Mutating an antibody Fv against a Halobaculum salinum protein

The target was a halobacterial output domain-containing protein from Halobaculum salinum, or possibly one domain of it: MDSHPPNSSAPPADGRQARTPNTYHVRHDPAGAADVTTTVVHALADAMGTDVTGIEFSLHDSVDPEALDRLFAPRDDGTPRPPGHVAFSVEGYRVTVYSGGDIAITPPRTSPCG

The starting binder was an antibody Fv with a heavy (VH) and a light (VL) variable domain: VH: QVQLQQSGAELVRPGTSVKISCKASGYDFTYTFIGWVKQRPGHGLEWIGDILFAFGPGNYNEKFKGKATLTADTSSSTAYMQLSSLTSEDSAVYFCATKDGTLDYWGQGTTLTVSS VL: DIQMTQSSSSFSVSLGDRTTITCKASEDIKKFLAWFQQKPGNAPRLLISGASNLETGVPSRFSGSGSGKDYTLSITSLQTEDVATYYCQQDKSVTLTFGGGTKLEIK

Predicted structure:
């Protein structure tokens, strides 16, 4: 980084473009063999650039795994649940899991030169 | 460039409902959360909830469940907030804003006056 | 809900002075904290995210710091355009909450 006086009129190198939202979508198959927790763990690992082991521990701190499972389970009397969702944060990542199997993951906001 | 254009000011009677719109432009908002914020004079800012254009239902502050209903129409890039059973406590300026980690681009605000 | 407290509702300051605005969270928010500036008749403007990350286009005389429950916004060399109300806001939780605001006034 160049060392220049404060308040200079230098071009806004890191801010020259409008910030675009970075929420991305992952699809979980509710009829598939893997549970939704597995899909979330892998999606977060991909988003964070890390392995799944540390994320499993962080996820258990952030959300009740049974709440995620209940999102896709029938009621005790066998009737379908109404459409719903669960929203939580893991290491600053907002995760929203919709009952249809769609998952939205929003990374934490960061400054480019932080 | 990102713009959020809100519908105009509303003057309504208690016990009625109102629907405020927030039209987004400047890029593809399919996977953008739109948040809603209430501001009364002297009471600061309160987060009402947010909604993702691609999917519903909205996420709500517990204080506003039953009062606010958030919807979105991806094809028109417009988010909506309906406020029901209006009272004088609902008189405020209401903002929509994009949510990218935190609230980023804001609409101009919609003033709601509930007058008996 | 995470409660955010700004203990001072207003400050009277002189142009050119250094000013510090404080914000306290009811629990550790791990630097998931934003600062907003609002002038009368306008929407809030995001100044700082992640406790210390200055947003694009915000003058360098603004800075943020803090960790855990305690956070500060600093303005060095106050300008007339900095007269506004400042809000902190946590985004550690999916339920966002704001501080009550701190209004800067000119002496």
């Amino acid at each position: 980084m160049d060392s220049h006086p404060p308040n200079s009129s230098a071009p806004p190198a890191d801010g020259r473009q409008a910030r675009t939202p970075n929420t991305y979508h992952v699809r979980h198959d509710p009829a598939g063999a893997a549970d939704v927790t597995t899909t979330v763990v892998h999606a977060l690992a991909d988003a964070m650039g890390t392995d799944v082991t540390g994320i499993e521990f962080s996820l258990h701190d952030s959300v009740d795994p049974e709440a995620l499972d209940r999102l896709f389970a029938p009621r005790d009397d066998g009737t379908p649940r109404p459409p719903g969702h669960v929203a939580f944060s893991v290491e600053g990542y907002r995760v929203t899991v919709y009952s249809g199997g769609d998952i939205a993951i929003t990374p934490p906001r960061t400054s480019p030169c932080g | 460039q990102v713009q959020l254009q809100q519908s105009g000011a509303e003057l309504v009677r208690p016990g009625t409902s109102v629907k405020i719109s927030c039209k987004a432009s400047g890029y593809d908002f399919t996977y953008t959360f739109i948040g809603w914020v209430k501001q009364r004079p002297g009471h600061g800012l309160e987060w009402i909830g947010d909604i993702l254009f691609a999917f519903g239902p909205g996420n709500y502050n517990e204080k506003f469940k039953g009062k606010a209903t958030l919807t979105a129409d991806t094809s028109s890039s417009t988010a909506y907030m309906q406020l029901s059973s209006l009272t004088s406590e609902d008189s405020a300026v209401y903002f929509c804003a994009t949510k990218d980690g935190t609230l980023d681009y804001w609409g101009q605000g919609t003033t709601l006056t509930v007058s008996s | 809900d995470i409660q955010m407290t700004q203990s001072s509702s207003s400050f009277s300051v002189s142009l050119g002075d250094r000013t510090t605005i404080t914000c306290k969270a009811s629990e550790d928010i791990k630097k998931f904290l934003a600062w907003f500036q609002q002038k009368p008749g306008n929407a809030p403007r995001l100044l700082i995210s992640g406790a210390s990350n200055l947003e694009t286009g915000v003058p360098s005389r603004f800075s943020g710091s803090g960790s855990g429950k305690d956070y500060t916004l600093s303005i060095t060399s106050l300008q007339t355009e900095d007269v506004a109300t400042y809000y902190c806001q946590q985004d550690k939780s999916v339920t966002l909450t704001f501080g009550g605001g701190t209004k800067l006034e000119i002496k």

The site lay across several target strands and their adjoining loops. The strands presented the rings of H25, H85 and Y98, the small side chains of A87 and A104, and the positive charge of R94. The loops supplied E91, G92 and the stretch from P107 to T110, which included another arginine, R109.

Residues are numbered sequentially along each chain, not by an antibody scheme. Every structure here, and every gain, loss or tie, was computed rather than measured. Each mutant was built from and compared with the best design at that point, called the parent sequence.

1. VH F33V was predicted to bind far worse than the starting design. In the parent sequence, this CDR-H1 phenylalanine rested against target R94, and an aromatic face is a good partner for the flat, charged end of an arginine. Valine has no ring and less reach, which may be why the mutant could not be placed reliably on the target. It was dropped.

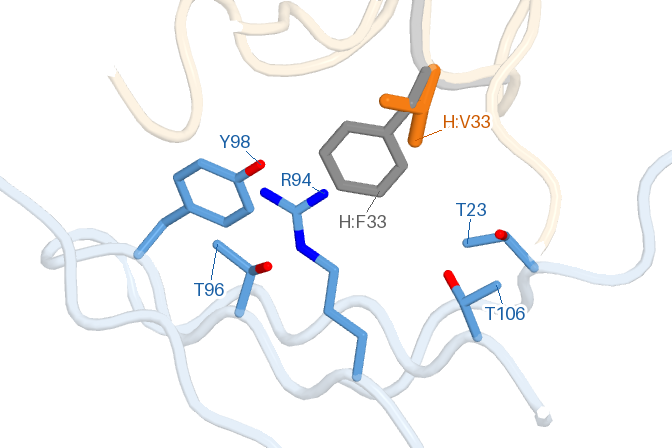
VH F33V laid onto the parent pose, with the old side chain gray, the new one orange, and target T23, R94, T96, Y98 and T106 blue. Here and below, any dashes link polar atoms that lie close in one sampled model; the text counts only contacts that most of the models share.

2. VH F33Y was also expected to hurt badly. Tyrosine kept the ring that had met target R94 and added only a hydroxyl, yet no dependable binding arrangement emerged. A ring alone was evidently not enough: the hydroxyl may have lacked room or a hydrogen-bond partner. Phenylalanine stayed.

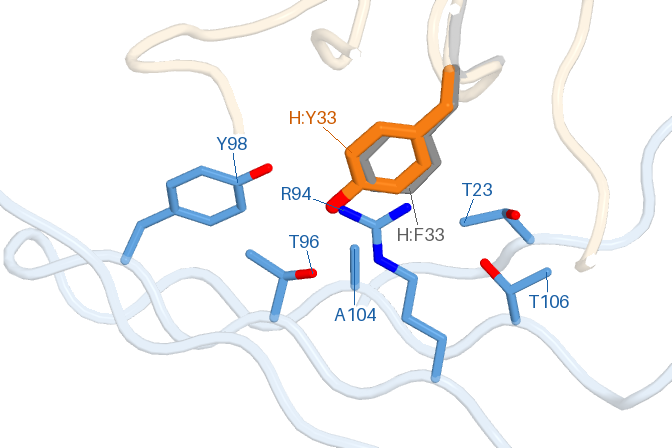
VH F33Y laid onto the parent pose, among target T23, R94, T96, Y98, A104 and T106.

3. With VH Y31V, the Fv was predicted to bind worse. The CDR-H1 tyrosine had lain across target T23 and H25, two side chains on the same face of a strand. Valine was probably too short to cover that surface, although the mutant's placement was too uncertain to show its contacts. The mutation was not kept.

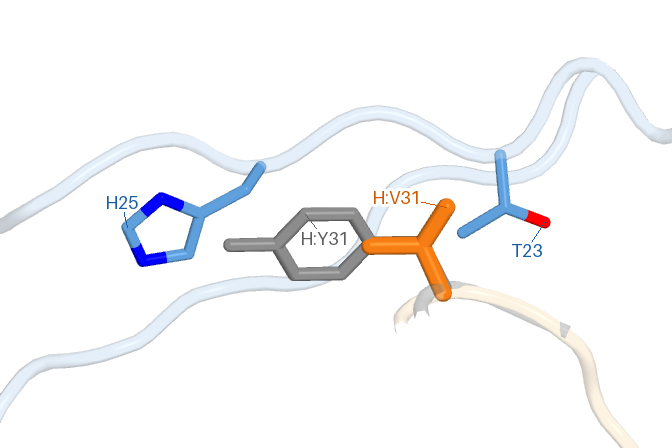
VH Y31V laid onto the parent pose, beside target T23 and H25.

4. VL F32S was expected to hurt binding and was set aside. This CDR-L1 phenylalanine had covered target G92 and P108, where exposed backbone and a proline ring offered a surface for nonpolar packing. A small, polar serine would plausibly leave that patch uncovered, and the mutant gave no trustworthy complex.

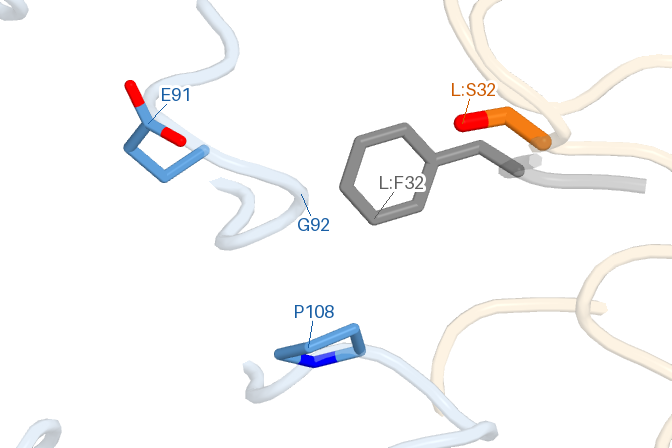
VL F32S with target E91, G92 and P108.

5. The VH F55W mutant was predicted to bind much worse. The CDR-H2 phenylalanine had nestled against target H25, Y98 and D102, touching several strands at once. Tryptophan is aromatic too, but its larger double ring may not have fitted among them. The mutant had no well-defined position on the target, and the parent sequence stood.

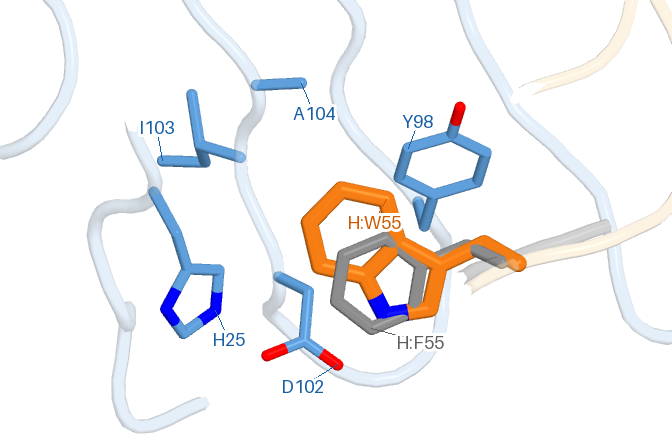
VH F55W laid onto the parent pose, near target H25, Y98, D102, I103 and A104.

6. VH L52V was expected to hurt severely. Leucine in CDR-H2 had pressed against the ring of target Y98, whereas the valine mutant could not be positioned with confidence. Both residues are hydrophobic, so the likely issue was shape: valine is shorter and branches closer to the backbone. Leucine was retained.

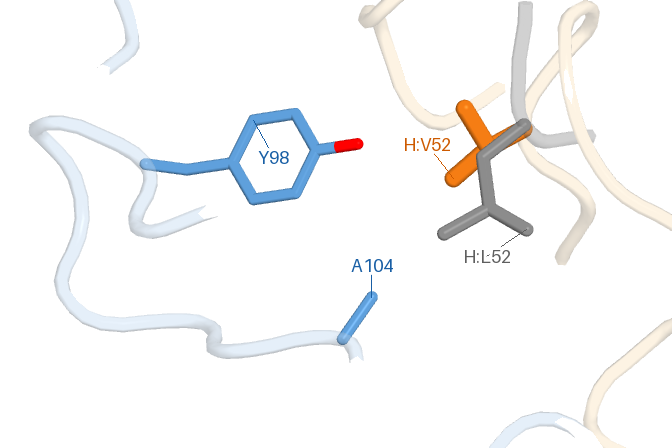
VH L52V beside target Y98 and A104.

7. VL E55D was predicted to bind about as well as the parent sequence. The CDR-L2 glutamate had formed a salt bridge with target R109, and aspartate formed it too, despite being one carbon shorter. The long, flexible arginine could presumably absorb the difference. With no clear gain, glutamate stayed.

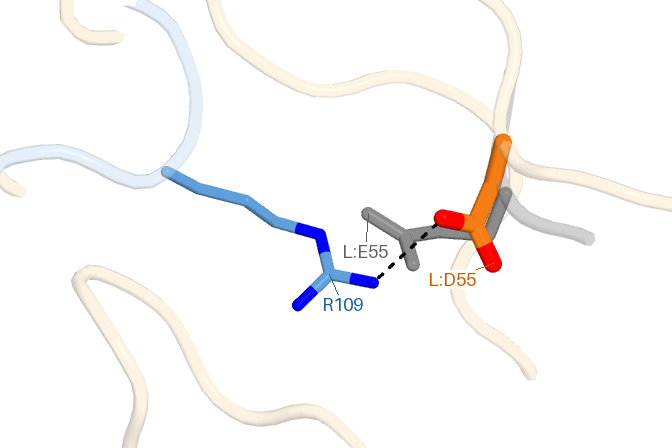
VL E55D with target R109.

8. For VL E55W, the prediction was far worse binding. Tryptophan removed the charge that had paired with target R109 and put a bulky ring in its place, and no reliable complex resulted. Read alongside the aspartate mutant, this suggested that the position needed an acid, though lost charge and added bulk could not be separated. The mutation was discarded.

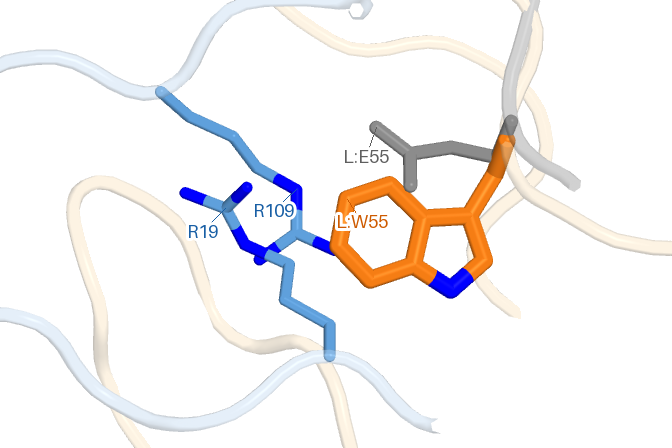
VL E55W laid onto the parent pose, near target R19 and R109.

9. VH G101P was expected to hurt a great deal. This CDR-H3 glycine had only grazed target T106, P107 and R109, but light contact need not mean that a position is free to change. Glycine permits backbone angles that proline forbids, so the mutation may have distorted a loop whose VH D100 and D104 both paired with target R109. The mutant's placement was unresolved, and glycine remained.

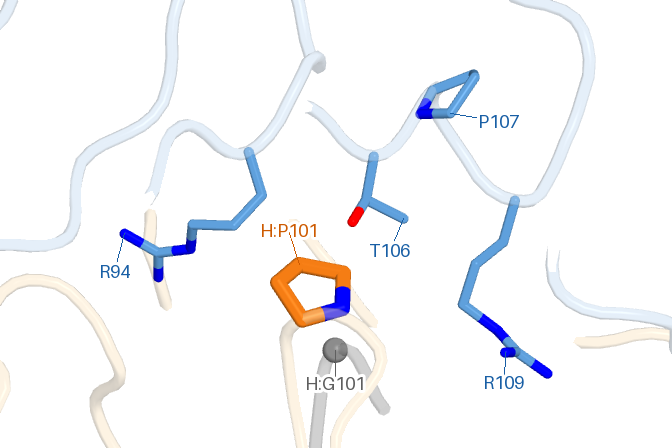
VH G101P among target R94, T106, P107 and R109.

10. VH F53P was predicted to bind better and became the parent sequence. Neither residue at this CDR-H2 position made lasting contact with the target. Elsewhere, VH P57 gained packing against target Y98, while VH Y31 lost its contact with target T23 and VH Y105 lost a hydrogen bond to the backbone of target R19. Proline may have steadied CDR-H2 in a useful shape, but these mixed changes did not fully explain the gain.

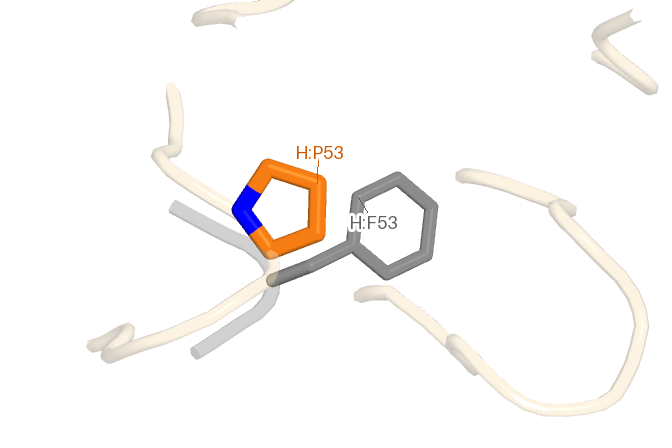
VH F53P, with no target residue close enough to be drawn.

11. VH K99V was expected to help, and it joined VH F53P in the parent sequence. The CDR-H3 lysine had held its positive charge close to that of target R94, whereas the neutral valine made no persistent target contact. Relief of that repulsion was the likeliest benefit. VH G58 also gained a backbone hydrogen bond to target H85, while packing was lost between VH F33 and target R94 and between VL L46 and target R109.

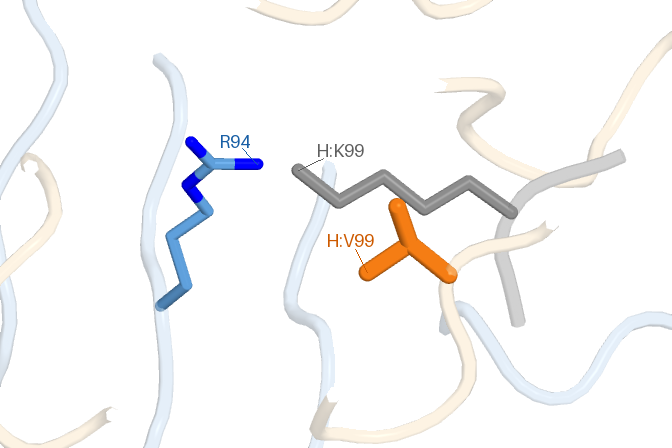
VH K99V beside target R94.

12. VL T56V left predicted binding essentially unchanged. Neither threonine nor the similarly shaped valine engaged the target consistently from this CDR-L2 position. VL F32 picked up a contact with target P112, and VL G50 a backbone hydrogen bond to target T110, but these brought no clear advantage. The mutation was not carried forward.

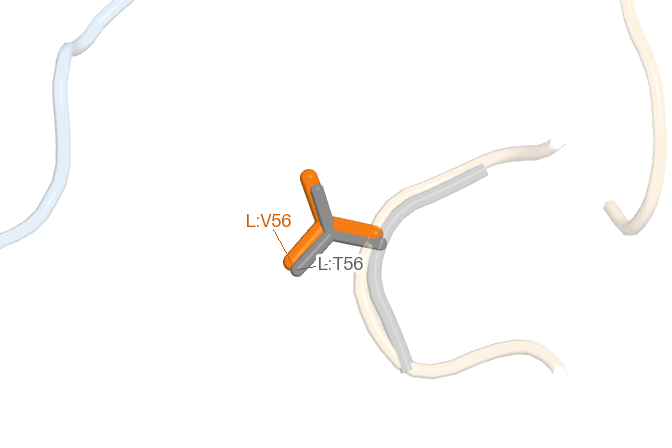
VL T56V, with the parent laid onto the mutant pose and no target residue near enough to draw.

13. VH F33V, now made in the VH F53P + K99V background, was predicted to bind worse. Here the phenylalanine lay against target A104, while valine merely brushed target T106. VH Y31 gained a backbone hydrogen bond to target T23, but VH P57 came away from target H85 and Y98, and VH N59 lost its hydrogen bond to target H85. The phenylalanine, which was kept, may therefore have helped to seat CDR-H2 as well.

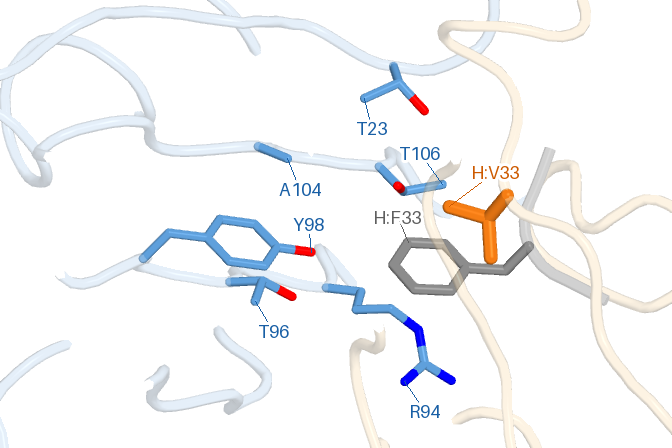
VH F33V among target T23, R94, T96, Y98, A104 and T106.

14. Far worse binding was predicted for VH F55R. Phenylalanine had touched target H25, Y98 and D102, but arginine found no stable partner, even with that aspartate available. The Fv shifted on the target, losing the VH P57 contacts with target H85 and Y98 and the VH N59 hydrogen bond to target H85. Together with the tryptophan result, this pointed to a patch suited to a compact, uncharged ring. The parent sequence was unchanged.

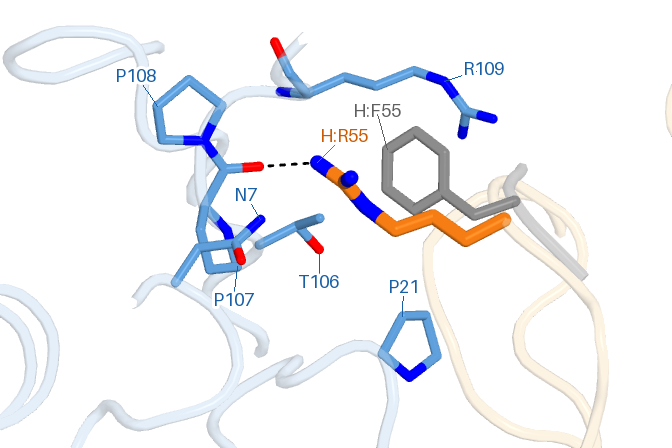
VH F55R, with the parent laid onto the mutant pose and target N7, P21, T106, P107, P108 and R109 drawn.

15. VH G101F was expected to hurt greatly and was rejected. Where glycine had skimmed target T106 through R109, phenylalanine packed against target G92, P108 and R109, and VL F32 lost its contact with target E91. The new packing evidently came at a cost. As with proline, the loop may have needed the small size or backbone freedom of glycine.

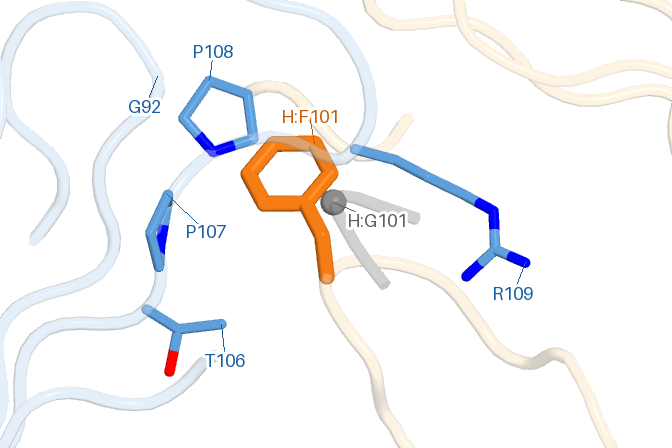
VH G101F with target G92, T106, P107, P108 and R109.

16. The VL F32L mutant was predicted to bind much like the parent sequence. Phenylalanine had covered target E91, G92 and P108, while leucine held on to G92 alone. Since serine had been unfavorable in the starting background, a sizeable nonpolar side chain seemed to matter more here than aromaticity. Phenylalanine was left in place.

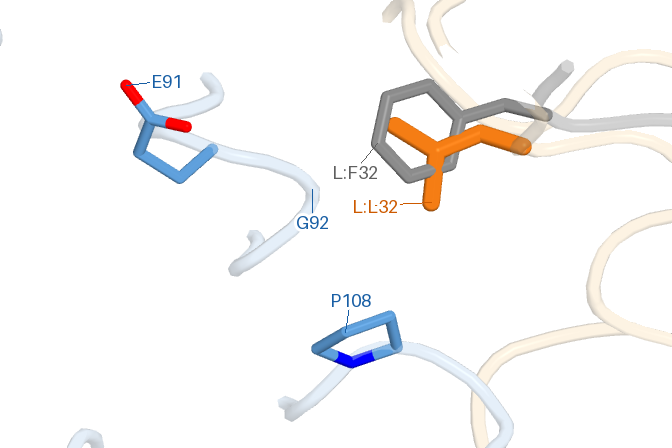
VL F32L beside target E91, G92 and P108.

17. VH Y27H was expected neither to help nor to hurt. This CDR-H1 tyrosine had touched target P21 in the starting design, but it had no regular partner in the current parent sequence, and histidine found none either. That probably explained the tolerance. An added contact between VL F32 and target P112 made no evident difference, and the mutation was not adopted.

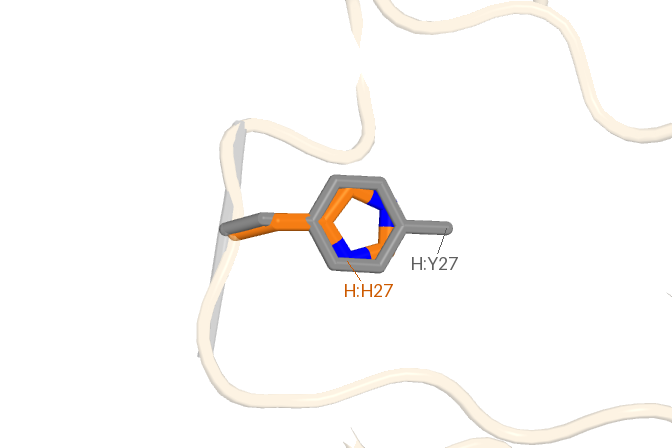
VH Y27H, with the parent laid onto the mutant pose and no target residue within drawing range.

18. VH G26N made no appreciable difference to predicted binding. Neither glycine nor asparagine at this CDR-H1 position kept contact with the target, though VL F32 again reached target P112. Unlike VH G101, this glycine apparently had room for a side chain. The parent sequence was retained.

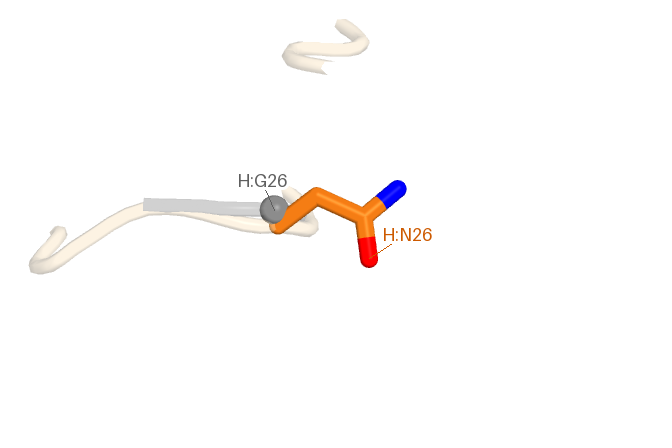
VH G26N, with the parent laid onto the mutant pose and no target residue close enough to show.

The best design overall carried VH F53P + K99V, with VL unchanged: VH: QVQLQQSGAELVRPGTSVKISCKASGYDFTYTFIGWVKQRPGHGLEWIGDILPAFGPGNYNEKFKGKATLTADTSSSTAYMQLSSLTSEDSAVYFCATVDGTLDYWGQGTTLTVSS VL: DIQMTQSSSSFSVSLGDRTTITCKASEDIKKFLAWFQQKPGNAPRLLISGASNLETGVPSRFSGSGSGKDYTLSITSLQTEDVATYYCQQDKSVTLTFGGGTKLEIK

It was predicted to bind far better than the starting design, with moderate confidence in the modelled interface.

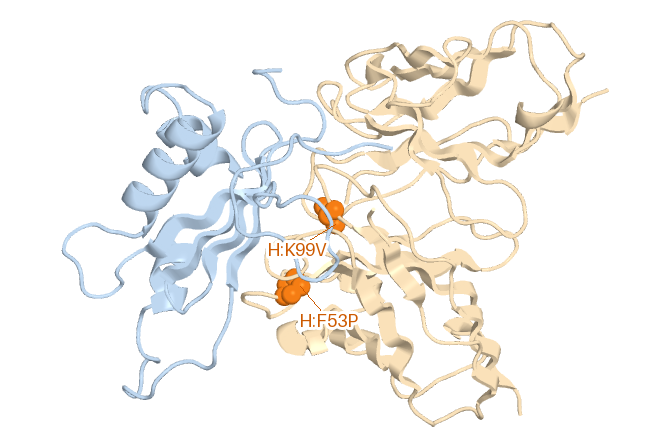
The whole final complex, with the target pale blue, the binder pale orange and the side chains of VH F53P + K99V as orange spheres.

On the target's strands, the predictions favored closely fitted nonpolar side chains. Phenylalanine was preferred at VH 55, against target H25, Y98 and D102, and at VH 33, against target A104, while leucine was preferred to valine at VH 52. In the final model, VH P57 lay against target H85 and Y98, VH G58 and N59 hydrogen-bonded to target H85, VL V94 covered target A87, F88 and R94, and VL K92 made a backbone hydrogen bond to target S89, although none of these binder positions was mutated.

Around the target's arginines, the predictions favored acids. VH D50 paired with target R94, and VH D100, VH D104 and VL E55 surrounded target R109. Of these only VL 55 was varied, and either acid served. Along the neighboring target loops, VL S49 and N53 hydrogen-bonded to target T110, and VL 32 suited phenylalanine or leucine over target G92.

The predictions also favored proline at VH 53, a neutral valine at VH 99 and glycine at VH 101, although none made firm target contact. They argued against a positive charge beside target R94, against resizing or adding polarity to VH F33 and F55, against a small polar residue at VL 32, and against trading the VL 55 acid for a bulky ring.